The binder covers a largely helical surface of a MarR family transcriptional regulator from Cellulomonas. On this surface, an arginine-bearing helix ends in a short loop beside an aromatic patch, and a neighbouring helical stretch presents a mix of basic, acidic and small nonpolar side chains. The binder is an antibody Fv made of heavy (HC) and light (LC) variable domains.

Target sequence: MTTDADRSLAGDLTVTLHHLVDVVAEYADDVLTRRHGVTFSQYVFLHVLADLDHPDVTSLARCLRVTKAAVSKRVGGFVDAGWVRTLDDPSHGRRVLLELTDTGRRLVDHARADLEEDLAAAYGATPGVDPRTLHGDLTTLLDSMRAALGTRVPGSPLV

Starting design: VH: EVQLVQSGAEVKKPGESLKISCKGSGYDVLIYLIGWVRQMPGKGLEWMGMINLNMGNTRYSPSFQGQVTISADKSITTAYLQWSSLKASDTAMYYCARLPVPSELDTEHPWGQGTLVTVSS VL: DIVMTQTPLSSPVTLGQPASISCRSSQSYPDFLALMYFSWLQQRPGQPPRLLIYKGSRRASGVPDRFSGSGAGTDFTLKISRVEAEDVGVYYCMQDHKNGITFGGGTKVEIK

All structures and effects on binding described here come from computational prediction, and none has been measured in a laboratory. Binder residues are labelled HC or LC and numbered sequentially along each chain, while residues without a chain label belong to the target. Each design is made from and compared with the baseline, the best design up to that point.

## Design 1: HC S103->Y

HC S103 in CDR-H3, which only grazes target H110 and D114, is swapped for tyrosine. The predicted effect is negative, and the starting design remains the baseline. No reliable pose emerges for the variant, so its contacts are unknown. A large ring may simply not fit where the serine sits.

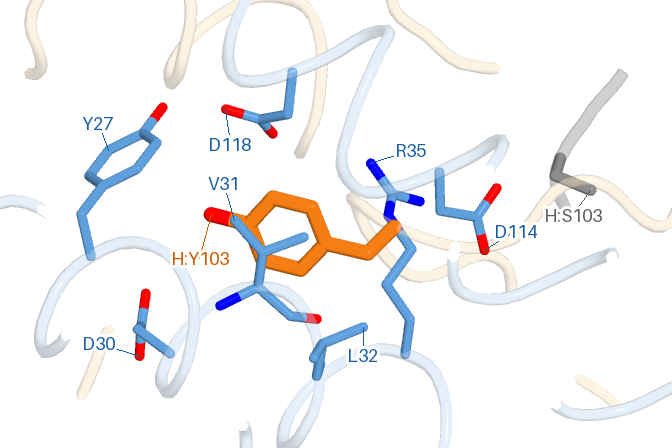
HC S103->Y is overlaid on the earlier design's pose near target residues including R35, D114 and D118, with the old side chain gray, the new one orange and the target blue. In every panel, a dashed line is a polar contact in that particular model; the text follows the consensus of the predictions, so the two can differ.

## Design 2: HC Y27->H/R59->L

Histidine replaces HC Y27 in CDR-H1, which rests against target R106, and leucine replaces HC R59 in CDR-H2, which is in marginal contact with R34. Predicted affinity is lower, and neither swap is kept. The binder cannot be placed on the target with confidence, so contacts offer no explanation, and either swap could be responsible.

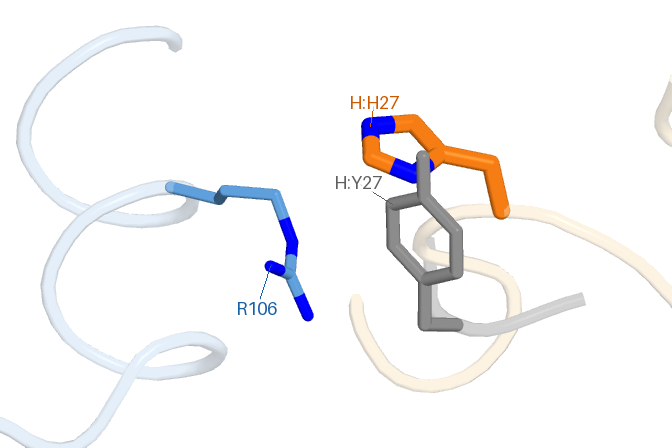
HC Y27->H is shown with target R106.

## Design 3: HC N54->G

This swap removes the side chain of HC N54, a CDR-H2 residue lying against target W83. Predicted affinity is higher, and the design becomes the baseline.

The glycine only brushes A81 and W83. Elsewhere, HC Y27 gains a hydrogen bond to R106, HC L33 meets R35 and framework residue HC K74 packs against D80, while HC I31 loses contact with H110. Removing a polar side chain beside the indole, or giving the loop more backbone freedom, may let the surrounding residues settle better.

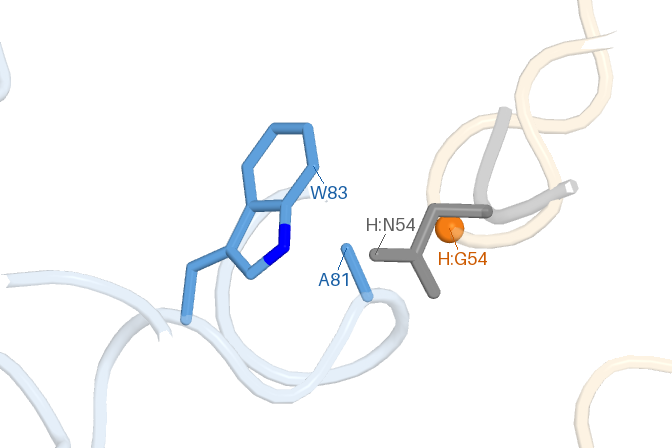
HC N54->G is shown beside target A81 and W83.

## Design 4: HC Y27->L/V101->G

HC Y27, which now both packs against and hydrogen bonds to target R106, becomes leucine. HC V101 in CDR-H3, whose backbone hydrogen bonds to R35, becomes glycine. Together the swaps have a positive predicted effect, and both are carried forward.

HC L27 stays against R106 without the hydrogen bond, and HC G101 makes only light contact with R35 and D114. HC I31 gains a backbone hydrogen bond to H36 and contact with H110, and HC Y32 packs against H36. Packing is lost between HC D28 and R106, and between HC P100 and the R34 and R35 pair. CDR-H1 may be better seated, but this design alone cannot assign the gain to either swap.

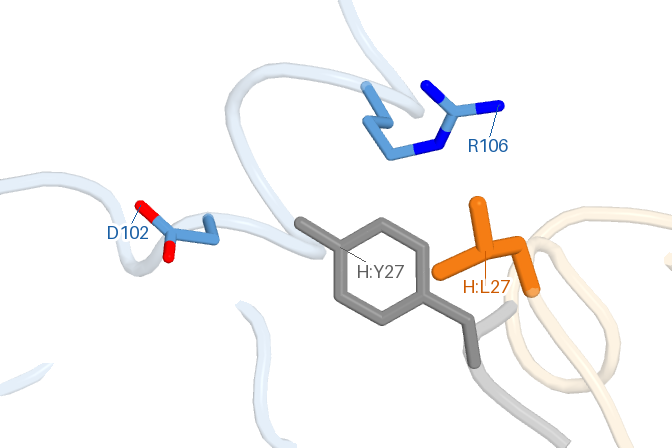
HC Y27->L is shown with target D102 and R106.

## Design 5: HC N52->L

Leucine replaces HC N52 in CDR-H2, which hydrogen bonds to the backbone of target H36 and touches W83. The result is higher predicted affinity, and HC L52 joins the baseline.

The leucine gives up the hydrogen bond and lies against G37 and W83. HC I31 also reaches W83, losing its contacts with H36, R106 and H110, while HC D28 gains a hydrogen bond to T103 and packing with R106. Leucine is close to asparagine in size, so the likely lesson is that nonpolar cover for the tryptophan is worth more here than the amide's hydrogen bond.

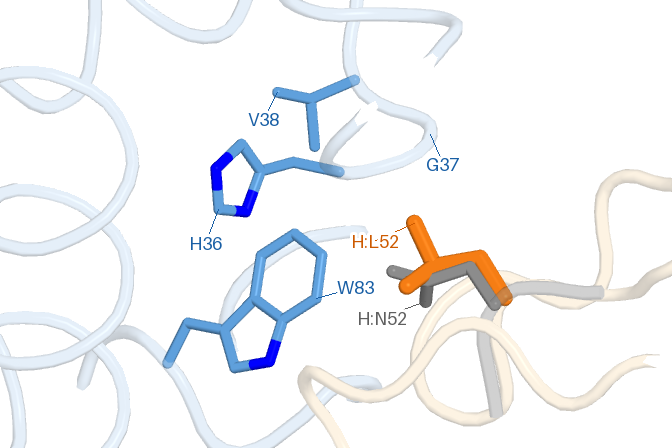
HC N52->L is shown among target H36, G37, V38 and W83.

## Design 6: HC L99->R

HC L99, at the base of CDR-H3, has no persistent contact with the target and is swapped for arginine. Predicted affinity is lower than the baseline's, so leucine stays.

The arginine packs against R34 and hydrogen bonds to its backbone. However, R35 loses its packing with HC P100 and its hydrogen bonds to the backbone of HC G101 and HC P102. The new contacts probably fail to repay this disturbance, and a positive charge beside the target's arginines may add to the cost.

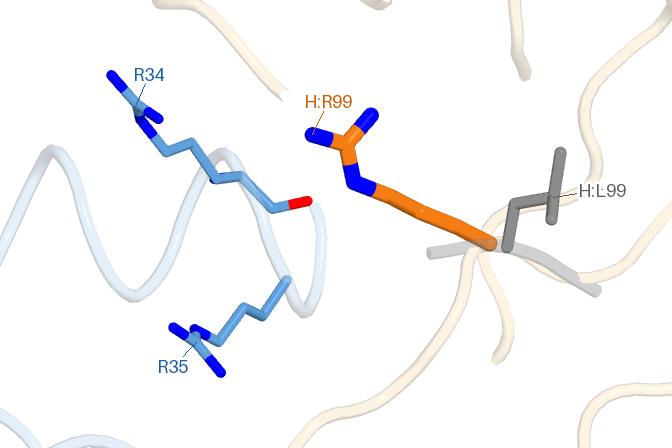
HC L99->R is shown with target R34 and R35.

## Design 7: HC E104->P

Proline replaces HC E104 in CDR-H3, whose negative charge sits close to that of target E117. Predicted affinity is essentially unchanged, and the swap is not adopted.

The proline lies against A113, D114 and E117, and gains elsewhere include HC L105 contact with D109 and an LC Y37 hydrogen bond to R34. The hydrogen bonds from HC S103 to D114 and HC D28 to T103 disappear. These losses may offset the added packing and the relief of charge repulsion.

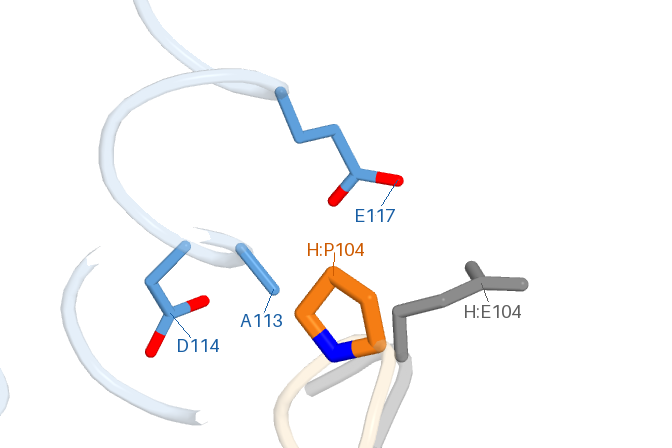
HC E104->P is shown beside target A113, D114 and E117.

## Design 8: HC M55->N

HC M55 in CDR-H2, which nestles against target F78, A81 and W83, becomes asparagine. The predicted effect is strongly negative, and the baseline keeps its methionine.

The asparagine retains contact only with W83. Nearby, HC I31 parts from W83 and HC L33 from G37, although HC K74 gains a hydrogen bond to the D80 backbone. A shorter, polar side chain probably cannot fill this hydrophobic patch, and the packing around it seems to loosen as a result.

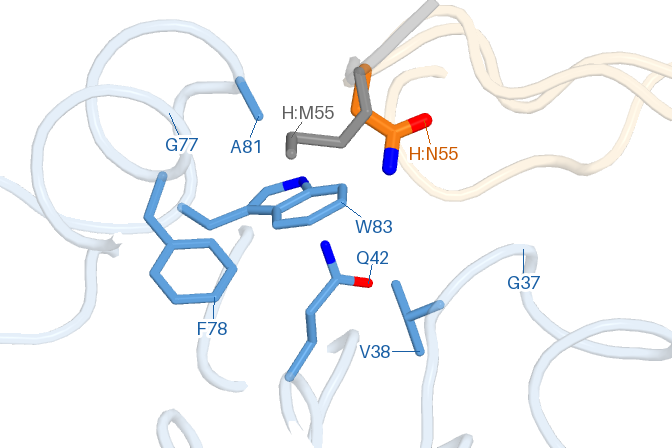
HC M55->N is shown with target residues including F78, A81 and W83.

## Design 9: HC E104->P/E108->D

The proline swap at HC E104, next to target E117, is paired with aspartate at HC E108, a CDR-H3 residue with no lasting target contact. The predicted effect is about neutral, and the baseline stands.

HC P104 again meets A113, D114 and E117, and the same hydrogen bonds to D114 and T103 are lost, along with HC M55 contact with F78. HC D108 still makes no steady contact. Comparison with design 7 suggests that shortening this acidic side chain matters little.

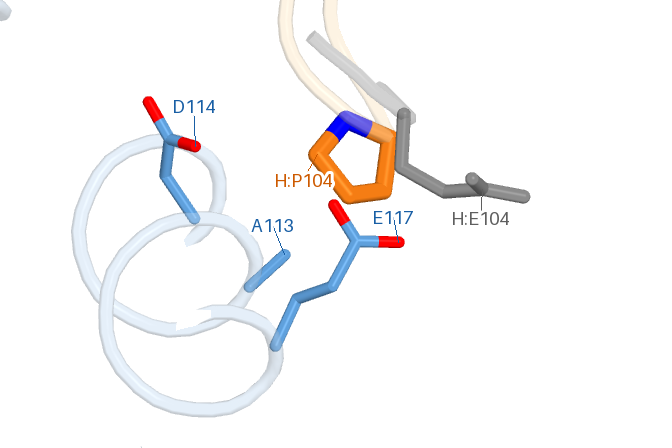
HC E104->P, one of the paired swaps, is shown with target A113, D114 and E117.

## Design 10: HC G101->V

HC G101, whose backbone hydrogen bonds to target R35 in the current baseline, is returned to valine. Predicted affinity stays about level, and glycine is retained.

Valine makes the same backbone bond, which may explain why either residue serves. HC I31 gains contact with T103 and R106, while HC P102 loses its bond to R35 and HC M55 its contact with F78. The neutral reversal points to HC Y27->L as the likelier source of the gain in design 4, although the baseline has since acquired HC L52.

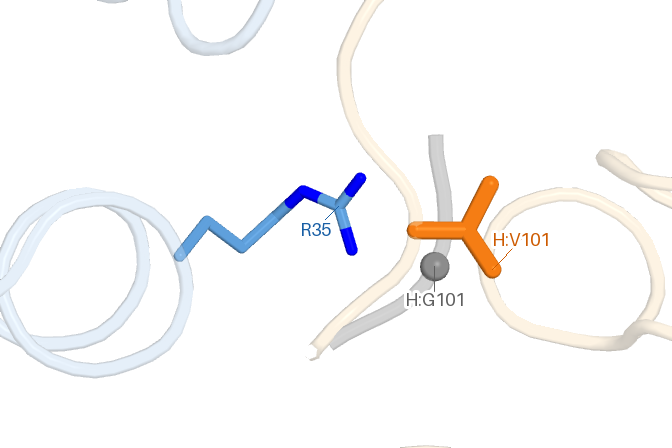
HC G101->V is shown with target R35.

## Design 11: LC D96->W

Tryptophan replaces LC D96 in CDR-L3, which forms salt bridges with target R34 and R35. This swap has a negative predicted effect and is dropped.

The indole packs against the same arginines but cannot balance their charge. LC L33 gains contact with target Y27, and LC K55 now lies near the like charge of R35. These arginines appear better served by a carboxylate than by a larger neutral surface.

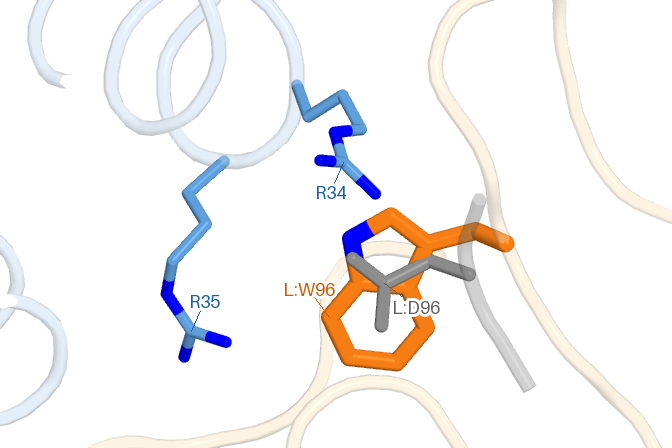
LC D96->W is shown beside target R34 and R35.

## Design 12: HC L33->V

HC L33 in CDR-H1 rests on target H36 and G37, where the helix gives way to a loop, and is swapped for valine. Predicted affinity is much lower, and leucine remains.

Valine reaches H36 but not G37. CDR-H3 also rearranges its contacts with R35: the backbone hydrogen bonds of HC G101 and HC P102 give way to bonding by HC P100, and packing shifts from HC P100 to HC P102. Although valine is also nonpolar, it is shorter and branches nearer the backbone, so it may neither cover the helix end nor support the adjacent loop.

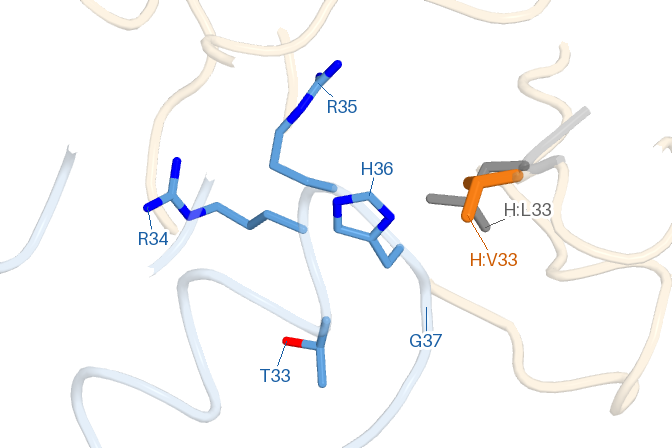
HC L33->V is shown with target T33 through G37.

## Design 13: HC M55->L

Leucine takes the place of HC M55, the residue against target F78, A81 and W83. There is no appreciable change in predicted affinity, and methionine stays in the baseline.

Leucine touches the same residues, and HC L105 gains contact with D109. Set beside the asparagine of design 8, this suggests that the position needs a sizeable nonpolar side chain rather than methionine specifically.

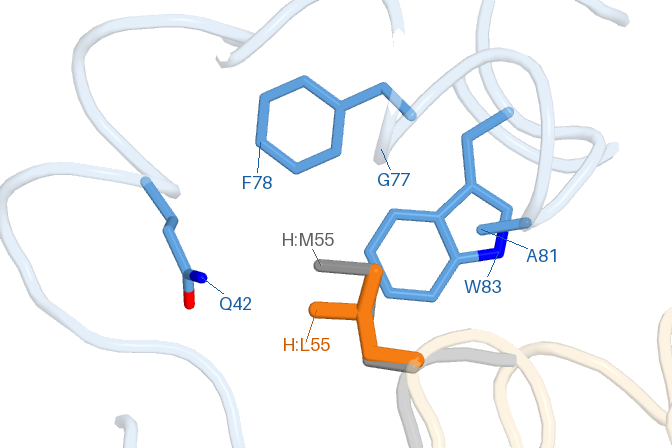
HC M55->L is shown among target Q42, G77, F78, A81 and W83.

## Design 14: HC L30->T/L99->R

HC L30 in CDR-H1, whose backbone hydrogen bonds to target W83, becomes threonine, and HC L99, which lacks steady target contact, becomes arginine. The predicted effect of the pair is negative, and neither is carried forward.

HC T30 hydrogen bonds to W83 and the A81 backbone. HC R99 engages R34 as before, while HC P100 and HC P102 lose their contacts with R35, and LC D96 loses its salt bridge to R34. Given design 6, the arginine could account for the decline, leaving the threonine's own effect unresolved.

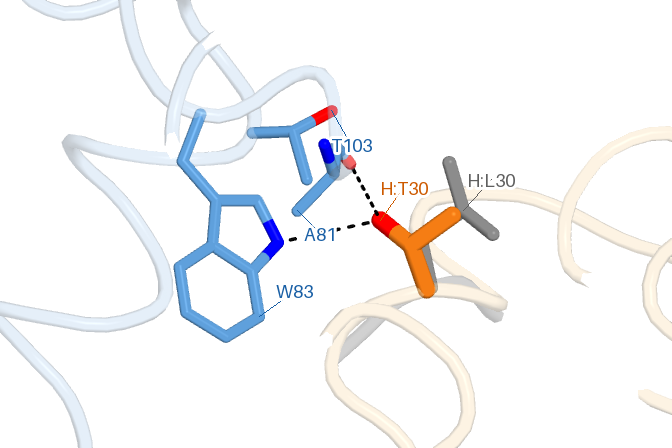
HC L30->T is shown with target A81, W83 and T103.

## The final design and what the target favors

Design 5 is the best overall. It carries HC Y27->L/N52->L/N54->G/V101->G, and its predicted affinity is much higher than that of the starting design, with a confidently modelled interface.

Final design: VH: EVQLVQSGAEVKKPGESLKISCKGSGLDVLIYLIGWVRQMPGKGLEWMGMILLGMGNTRYSPSFQGQVTISADKSITTAYLQWSSLKASDTAMYYCARLPGPSELDTEHPWGQGTLVTVSS VL: DIVMTQTPLSSPVTLGQPASISCRSSQSYPDFLALMYFSWLQQRPGQPPRLLIYKGSRRASGVPDRFSGSGAGTDFTLKISRVEAEDVGVYYCMQDHKNGITFGGGTKVEIK

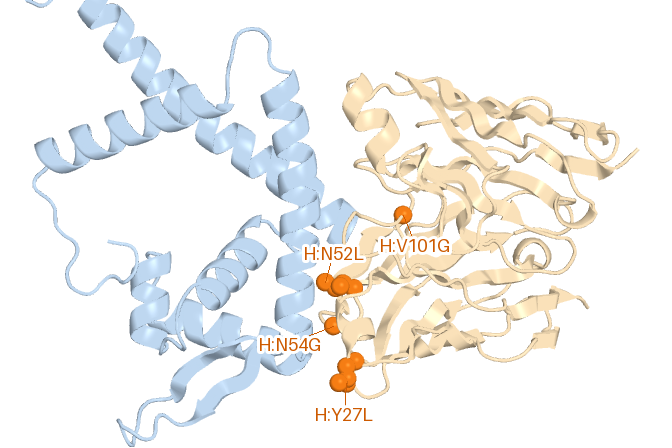
The whole final complex is shown with the target pale blue, the binder pale orange and side chains that differ from the start as orange spheres.

The predictions favor close nonpolar cover over target G37, F78, A81 and W83. This means leucine at HC 33 and HC 52, methionine or leucine at HC 55, and glycine rather than asparagine at HC 54. HC I31 adds packing against W83 and L107. Leucine at HC 27 probably helps, although it has no steady target contact in the final model.

At target R34 and R35, the predictions favor an acidic partner at LC 96 and a CDR-H3 backbone positioned to hydrogen bond with R35, with either glycine or valine at HC 101. The helical stretch from T103 to A121 is held by salt bridges from HC D28 and LC K55, hydrogen bonds from HC S103, HC D106 and LC Y37, and packing from HC L105, LC F32 and LC M36, though most of these positions are untested. Replacing the acid at HC 104 with proline brings no predicted benefit.

The predictions argue against a short polar residue at HC 55 and valine at HC 33 most strongly, and also against tyrosine at HC 103, arginine at HC 99 and trading the LC 96 carboxylate for aromatic bulk.